The target was a UspA domain protein from Natrialbaceae, possibly one domain of a longer chain, and the binder was a nanobody (VHH).

Target sequence: MQRALVVIDDTDAHRRLLTEAGQFARNGAAELVVFAWTTPEAAEDGNDAIEWVEEMEGTTFEDTDATAMTRQFAREFSDDALSGVDADVDVETEVVITPDDERDDAILSAADRQGCDHVFLVGQKRSPTGKAIFGNIAQRVLLNFDGPVTVMME

Starting nanobody: QVQLQESGGGLVQPGGSLRLSCAASGFTFSFYAMSWVRQAPGEGREWVSGIKRNVFYRDYADSVKGRFTIARDNVKNTLYLLMDSLKSDDTAVYYCAKHKSNDGLRDLEAIDSWGQGTQVTVSS

Co-folded model of the target and the binder:
Amino acid sequence: MQRALVVIDDTDAHRRLLTEAGQFARNGAAELVVFAWTTPEAAEDGNDAIEWVEEMEGTTFEDTDATAMTRQFAREFSDDALSGVDADVDVETEVVITPDDERDDAILSAADRQGCDHVFLVGQKRSPTGKAIFGNIAQRVLLNFDGPVTVMME
Amino acid sequence: QVQLQESGGGLVQPGGSLRLSCAASGFTFSFYAMSWVRQAPGEGREWVSGIKRNVFYRDYADSVKGRFTIARDNVKNTLYLLMDSLKSDDTAVYYCAKHKSNDGLRDLEAIDSWGQGTQVTVSS
Repeated sequence: MQRALVVIDDTDAHRRLLTEAGQFARNGAAELVVFAWTTPEAAEDGNDAIEWVEEMEGTTFEDTDATAMTRQFAREFSDDALSGVDADVDVETEVVITPDDERDDAILSAADRQGCDHVFLVGQKRSPTGKAIFGNIAQRVLLNFDGPVTVMME
Repeated sequence: QVQLQESGGGLVQPGGSLRLSCAASGFTFSFYAMSWVRQAPGEGREWVSGIKRNVFYRDYADSVKGRFTIARDNVKNTLYLLMDSLKSDDTAVYYCAKHKSNDGLRDLEAIDSWGQGTQVTVSS
């Protein structure tokens, strides 16, 4: 593992995932690329709220577009998750605005662009056909990524 | 020591607007999900709205969706609630609330710290 893509979302499981990836990447043993995303719909809704705060409070947010705000989240999330790693960890951020049903392709594209040889994911259970759903792991990533994939199940 | 101080409550007529603010200190504000929770006289606490540290993840109770807007400023350590089209049944004490984690945004059991509350009264 030289360069790993770590897919995050704002959950406790993703926090634990990034902490674990950080343990493997300690002291320059590997580099981490933290992948964060926001949907176009959420970005549109969030921009209206940001504009409201700027107008009413006289606040100027330094970087107000959805990509910049998502990157800021990724940096803060990484600082929190890696605060428990007793070593330096090399971290970069990769941010996309993408619909949820295109996320797996965005992950694969980011891993290729960034030269990642490893992907870290959280897997979730879903109900299939009115019963418990299994295998909501990013199946396109598992099937198409050329390298190891680490999955932390919820 | 976690401290949350709400302001901006008051008396308003139906259809009016109010802006609530919550000043936060004593913790790293940008690490935690935050909520507004309200309590009407003689009733239990009702979750109103929440926002994760990723500011694009916001959620609202059905009773306020389309009328209320939550936002946060992680530089000023401040949580906001813009309340438009207020109704008499929005009358309550509104609490700023800090979550202990980023899971369970609607879950009152996920809240570990509360402000003192600010009174919102909607009457004709």

The site on the target included an acidic loop from D9 to D12, a helical surface bearing M69, F73, E76 and D80, and a stretch from W37 to F61. The starting nanobody met it with all three CDRs and part of its framework. Residues are numbered sequentially along each chain, not by an antibody scheme. All structures and outcomes came from computation, with nothing measured by experiment.

## Round 1: N54->V

The CDR2 mutation N54->V was predicted to weaken binding sharply. In the starting design, which served as the template, N54 lay against target F73 and hydrogen-bonded through its backbone to target D10. The variant could not be placed reliably, so its contacts were unknown. Valine branches close to the backbone and may have suited this loop's shape poorly.

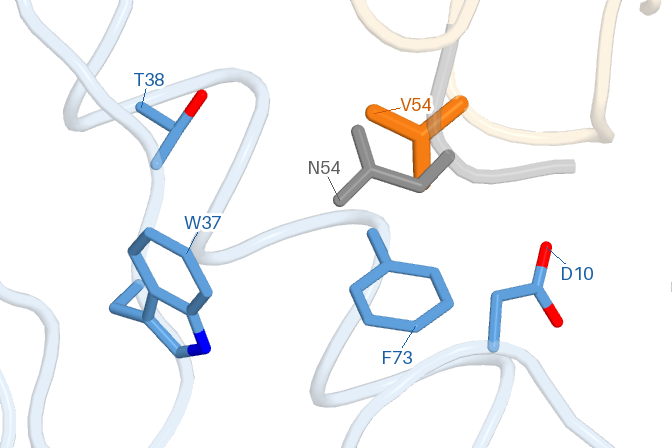
Binder N54->V, with the old side chain in gray, the new one in orange, and target D10, W37, T38 and F73 in blue. In every panel, a dashed line is a polar contact in that particular model; only those that persist from model to model count as bonds in the text.

## Round 2: N54->H

N54->H left predicted binding about the same and was not kept. Histidine preserved the backbone bond to target D10 and the contact with F73, and also reached T70. Binder N102 gained a hydrogen bond to target D10, while binder R53 came near the like-charged target R15. The position evidently had room for a flat ring.

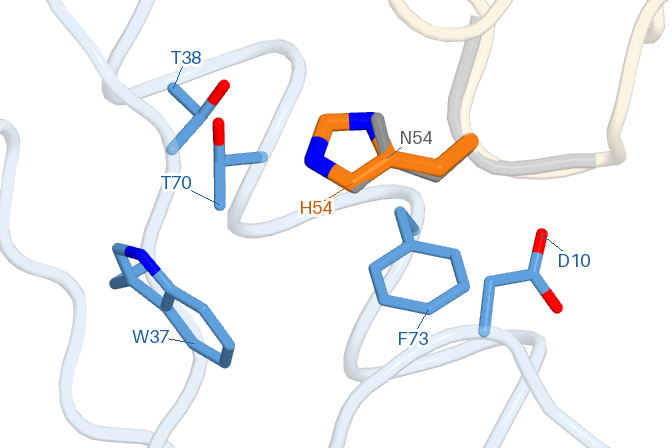
Binder N54->H beside target D10, T38, T70 and F73.

## Round 3: S101->T

In CDR3, S101->T made no appreciable difference to predicted binding, and the template stayed as it was. Serine had hydrogen-bonded to target D12, whereas threonine simply rested against it. The even exchange suggested that this hydrogen bond contributed little.

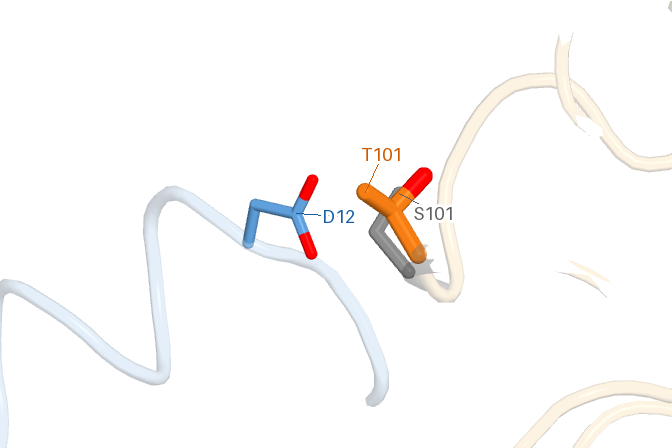
Binder S101->T next to target D12.

## Round 4: R53->Y

R53->Y was predicted to weaken binding greatly and was discarded. This CDR2 arginine had formed salt bridges with target D10 and D80 and lain along F73 and F77. With tyrosine, no dependable model of the complex emerged. A broad, rigid ring may have fitted badly where a flexible chain had been, so the loss of charge was not necessarily the cause.

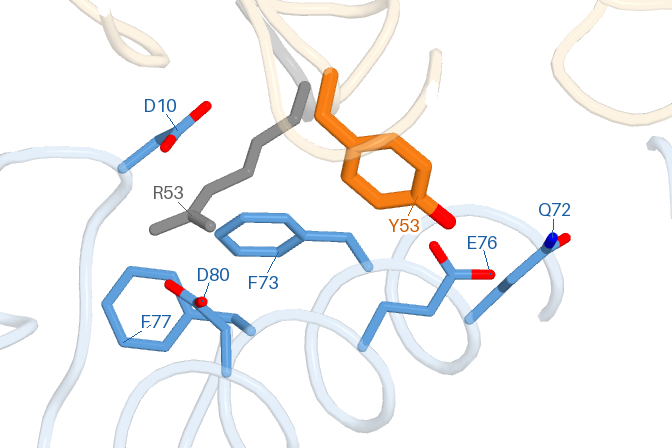
Binder R53->Y among target D10, F73, F77 and D80.

## Round 5: K52->H and D103->Y

Together, K52->H and D103->Y weakened predicted binding severely, and neither was retained. Both original residues had hydrogen-bonded to the backbone of the target's acidic loop, K52 at D10 and D103 at D12. The variant's position on the target was uncertain. Rings may have disturbed this hold on the loop, but the two effects could not be separated.

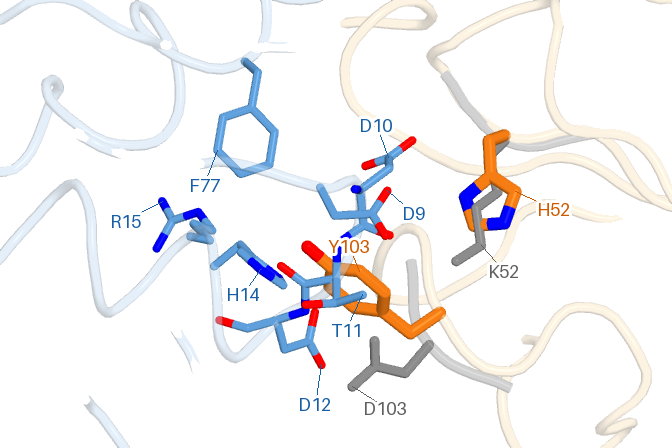
Binder K52->H and D103->Y, overlaid on the template's pose, with target D9, D10, T11 and D12.

## Round 6: F56->Y

With F56->Y, modelled binding was essentially unchanged, so phenylalanine stayed. This CDR2 ring occupied a largely nonpolar pocket lined by target T38, A42, A43, G46, I50, A66 and M69. Tyrosine kept those contacts except I50, and its hydroxyl found no hydrogen-bond partner on the target. The shared aromatic ring appeared to be what mattered.

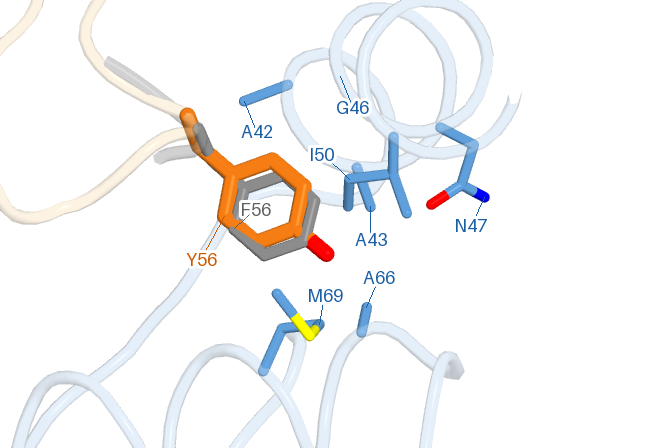
Binder F56->Y among target A42, A43, G46, I50, A66 and M69.

## Round 7: R53->P and A110->L

The pair R53->P and A110->L was predicted to strengthen binding and became the new template. Proline stayed against target D10 and F73 but gave up arginine's salt bridges, and the backbone bonds from binder positions 53 and 54 to D10 disappeared. Meanwhile, binder S30 gained a hydrogen bond to target E76, binder F31 also met E76, and binder N102 hydrogen-bonded to target D10.

Position 110 in CDR3 made no lasting contact before or after. Proline may have stiffened CDR2 in a way that let neighboring loops settle, though neither mutation was tested alone. The salt bridges were dispensable in this combination.

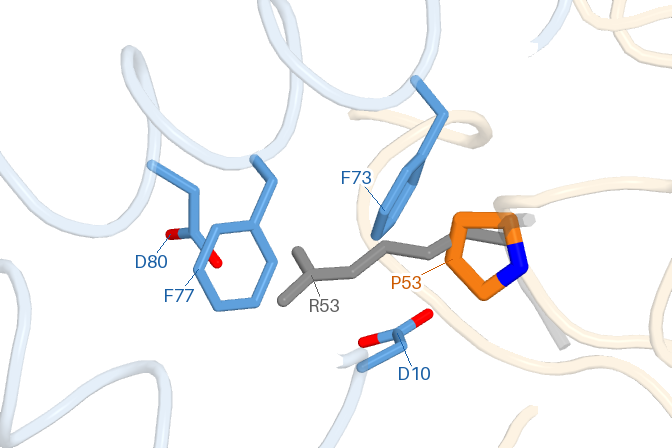
Binder R53->P with target D10, F73, F77 and D80.

## Round 8: F56->K and Y57->R

Combining F56->K with Y57->R produced a large predicted weakening, and the template was unchanged. F56 had filled its nonpolar pocket, while Y57, originally hydrogen-bonded to target D9, now only grazed target W37, T38 and T39. The variant had no trustworthy placement. Putting a charged lysine in that pocket was a plausible cause, even on an acidic target, although arginine may have contributed.

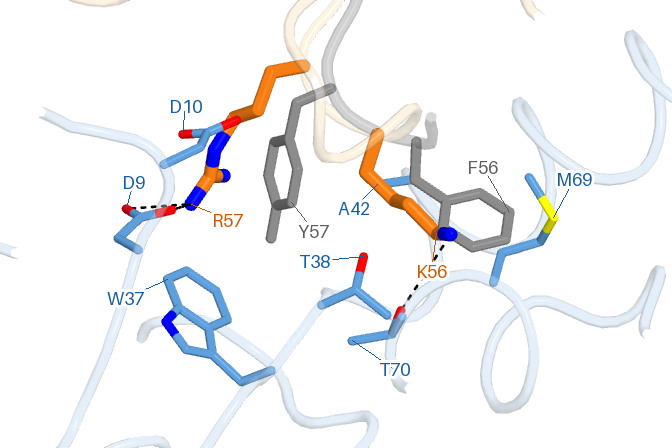
Binder F56->K and Y57->R near target D9, D10, T38, A42 and M69.

## Round 9: D103->F

D103->F was rejected, with binding predicted to weaken markedly. Aspartate had touched target T11 and D12 and hydrogen-bonded to the D12 backbone, despite the nearness of two negative charges. Phenylalanine removed that like charge, yet the complex could no longer be modelled with confidence. The small polar residue's fit against the loop probably outweighed any repulsion.

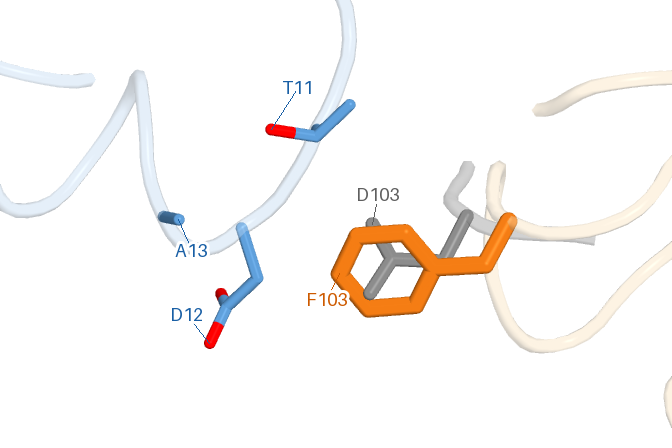
Binder D103->F beside target T11, D12 and A13.

## Round 10: N54->F and R58->L

N54->F with R58->L was predicted to weaken binding, and both were dropped. F54 exchanged a hydrogen bond to target T38 for a backbone bond to D10 and spread across M69, T70 and F73. L58 touched target A42 but could not replace arginine's hydrogen bond to the D45 backbone.

Elsewhere, binder K52 gained a salt bridge to target D9, while CDR1 lost its contacts with target E76 and D80. The losses seemed to outweigh the gains, but each mutation's share was unclear.

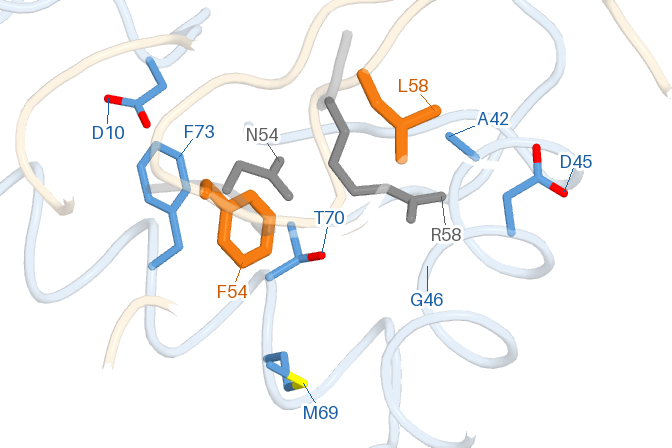
Binder N54->F and R58->L with target D10, A42, D45, M69, T70 and F73.

## Round 11: D103->H

D103->H weakened predicted binding by a wide margin, so aspartate remained. No reliable arrangement was found to show whether the hydrogen bond to the target D12 backbone survived. Histidine is polar and can hydrogen-bond, yet it fared like phenylalanine. This pointed to a need for aspartate's compact shape or its particular bonding geometry.

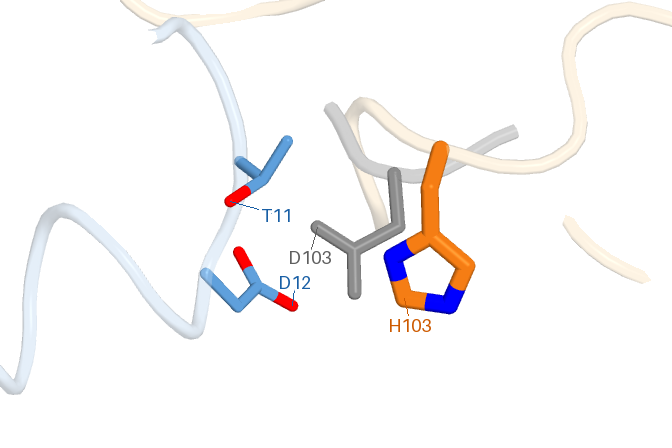
Binder D103->H next to target T11 and D12.

## Round 12: R58->Q

On its own, R58->Q was predicted to weaken binding and was not carried forward. Arginine had reached the backbone of target D45, while the shorter, neutral glutamine only brushed D45 and G46. Leucine had lost the same hydrogen bond in round 10. Arginine's reach, and perhaps its charge beside an acidic helix, therefore seemed useful.

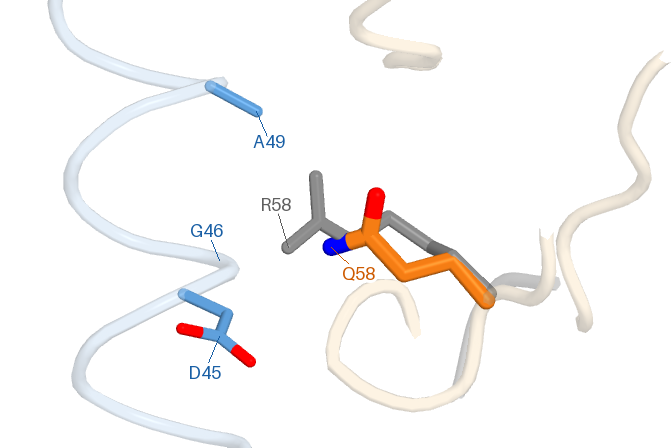
Binder R58->Q alongside target D45, G46 and A49.

## Round 13: Y57->N

Y57->N strengthened predicted binding and entered the template. Where tyrosine had skimmed target W37 to T39, asparagine hydrogen-bonded to target D9 and D10. Binder N54 also recovered its backbone bond to D10, although framework Y80 lost contact with target W52. A short amide apparently placed its hydrogen-bond donor better for the acidic loop than the long ring had.

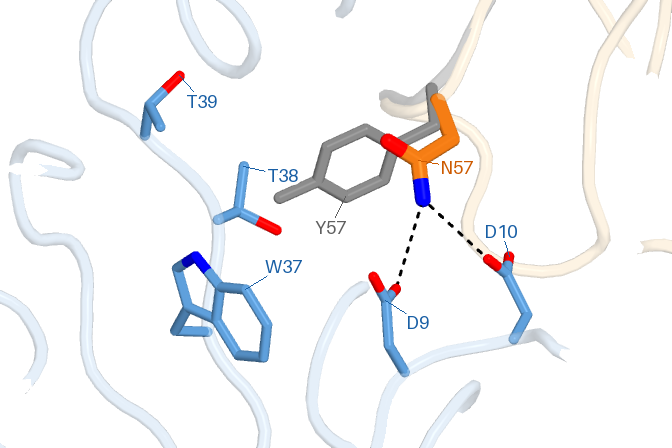
Binder Y57->N with target D9, D10, W37, T38 and T39.

## Round 14: N102->L

The CDR3 mutation N102->L was predicted to strengthen binding, and the template took it up. By this stage, asparagine made only glancing contact with target D10, D12 and R15. Leucine nestled against D10, T11 and R15, and its backbone hydrogen-bonded to D12. Even charged and polar residues offer carbon surfaces, which leucine probably covered well.

Farther away, binder F31 reached target D79, and framework A71 and Y80 met target W52. Hydrogen bonds from binder K76 to target T59 and from binder S101 to target D12 were lost.

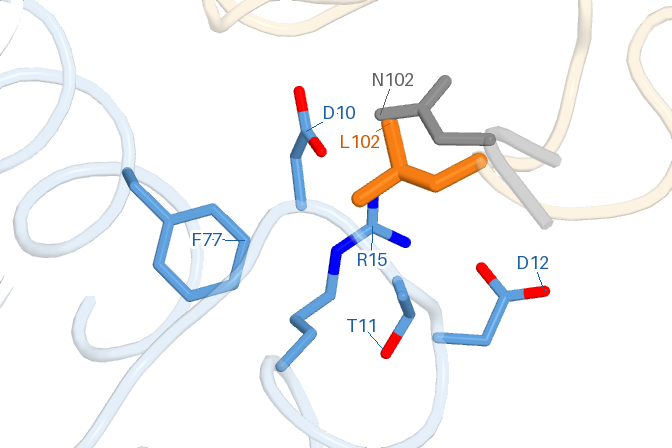
Binder N102->L among target D10, T11, D12, R15 and F77.

## Round 15: P53->T and L102->S

P53->T plus L102->S was expected to weaken binding substantially, and the pair was set aside. Threonine kept target F73 and added a backbone bond to D10, but no longer lay against D10. Serine traded leucine's broad contact with the loop for a hydrogen bond to target R15. Binder S101 regained its bond to target D12, while binder K52 lost its bond to the D10 backbone. New hydrogen bonds seemingly failed to repay the lost close fit, though neither mutation could be singled out.

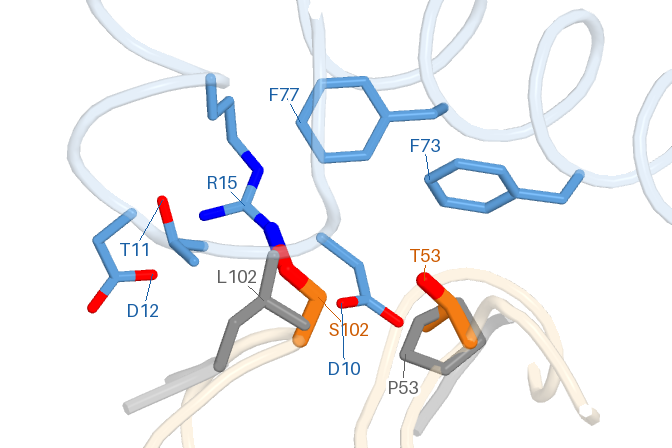
Binder P53->T and L102->S with target D10, T11, D12, R15 and F73.

## Round 16: V55->G and R58->S

After V55->G and R58->S, predicted binding was far weaker, and the template stood. V55 had rested on target M69 and R58 had bonded to the target D45 backbone, but neither replacement held a stable contact. Binder F56 also lost target T38, and framework A71 and Y80 lost target W52, although binder K76 and S101 regained their hydrogen bonds. Shortening both side chains, with glycine's added flexibility, may have loosened CDR2 and shifted the framework.

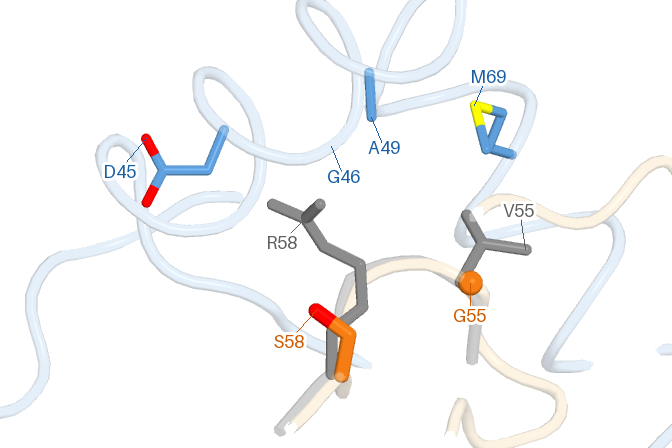
Binder V55->G and R58->S near target D45, G46, A49 and M69.

## The resulting design

The best design was the template from round 14, carrying R53->P, Y57->N, N102->L and A110->L. It was predicted to bind far more strongly than the starting nanobody, and its interface was modelled with confidence.

Final nanobody: QVQLQESGGGLVQPGGSLRLSCAASGFTFSFYAMSWVRQAPGEGREWVSGIKPNVFNRDYADSVKGRFTIARDNVKNTLYLLMDSLKSDDTAVYYCAKHKSLDGLRDLELIDSWGQGTQVTVSS

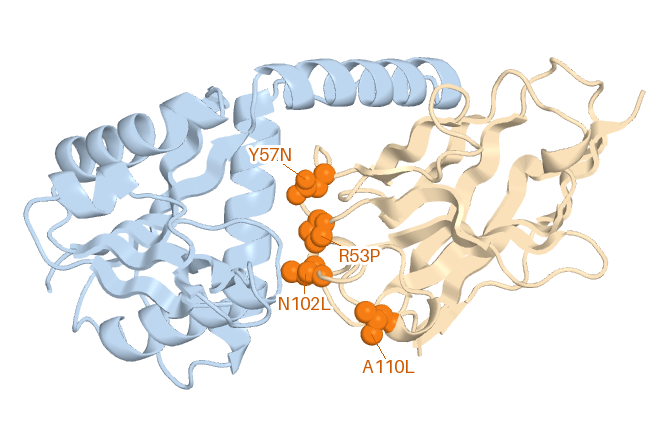
The whole final complex, with the target in pale blue, the binder in pale orange and the side chains that differ from the start as orange spheres.

At the target's acidic loop, the predictions favored close fit and well-placed hydrogen bonds over simple charge matching. On the binder, this meant K52 and D103 bonding to the loop's backbone, a short amide at 57 and a nonpolar leucine at 102. Against target D10 and F73, they favored a compact proline at 53, tested only alongside L110, and asparagine or histidine at 54.

Along the target's helices, the models favored an aromatic ring at binder position 56, with V55 on target M69 and a long arginine at 58 reaching the target D45 backbone. Binder S30 and F31 met target E76, D79 and D80, and framework R19, A71, Y80 and L82 surrounded target W52, though none of these CDR1 or framework residues was mutated.

The predictions argued against rings at binder position 103, tyrosine at 53, valine at 54 and shorter side chains at 58. With less certainty, since the mutations came in pairs, they also disfavored histidine at 52, positive charges at 56 and 57, and trimming the nonpolar side chains at 55 and 102.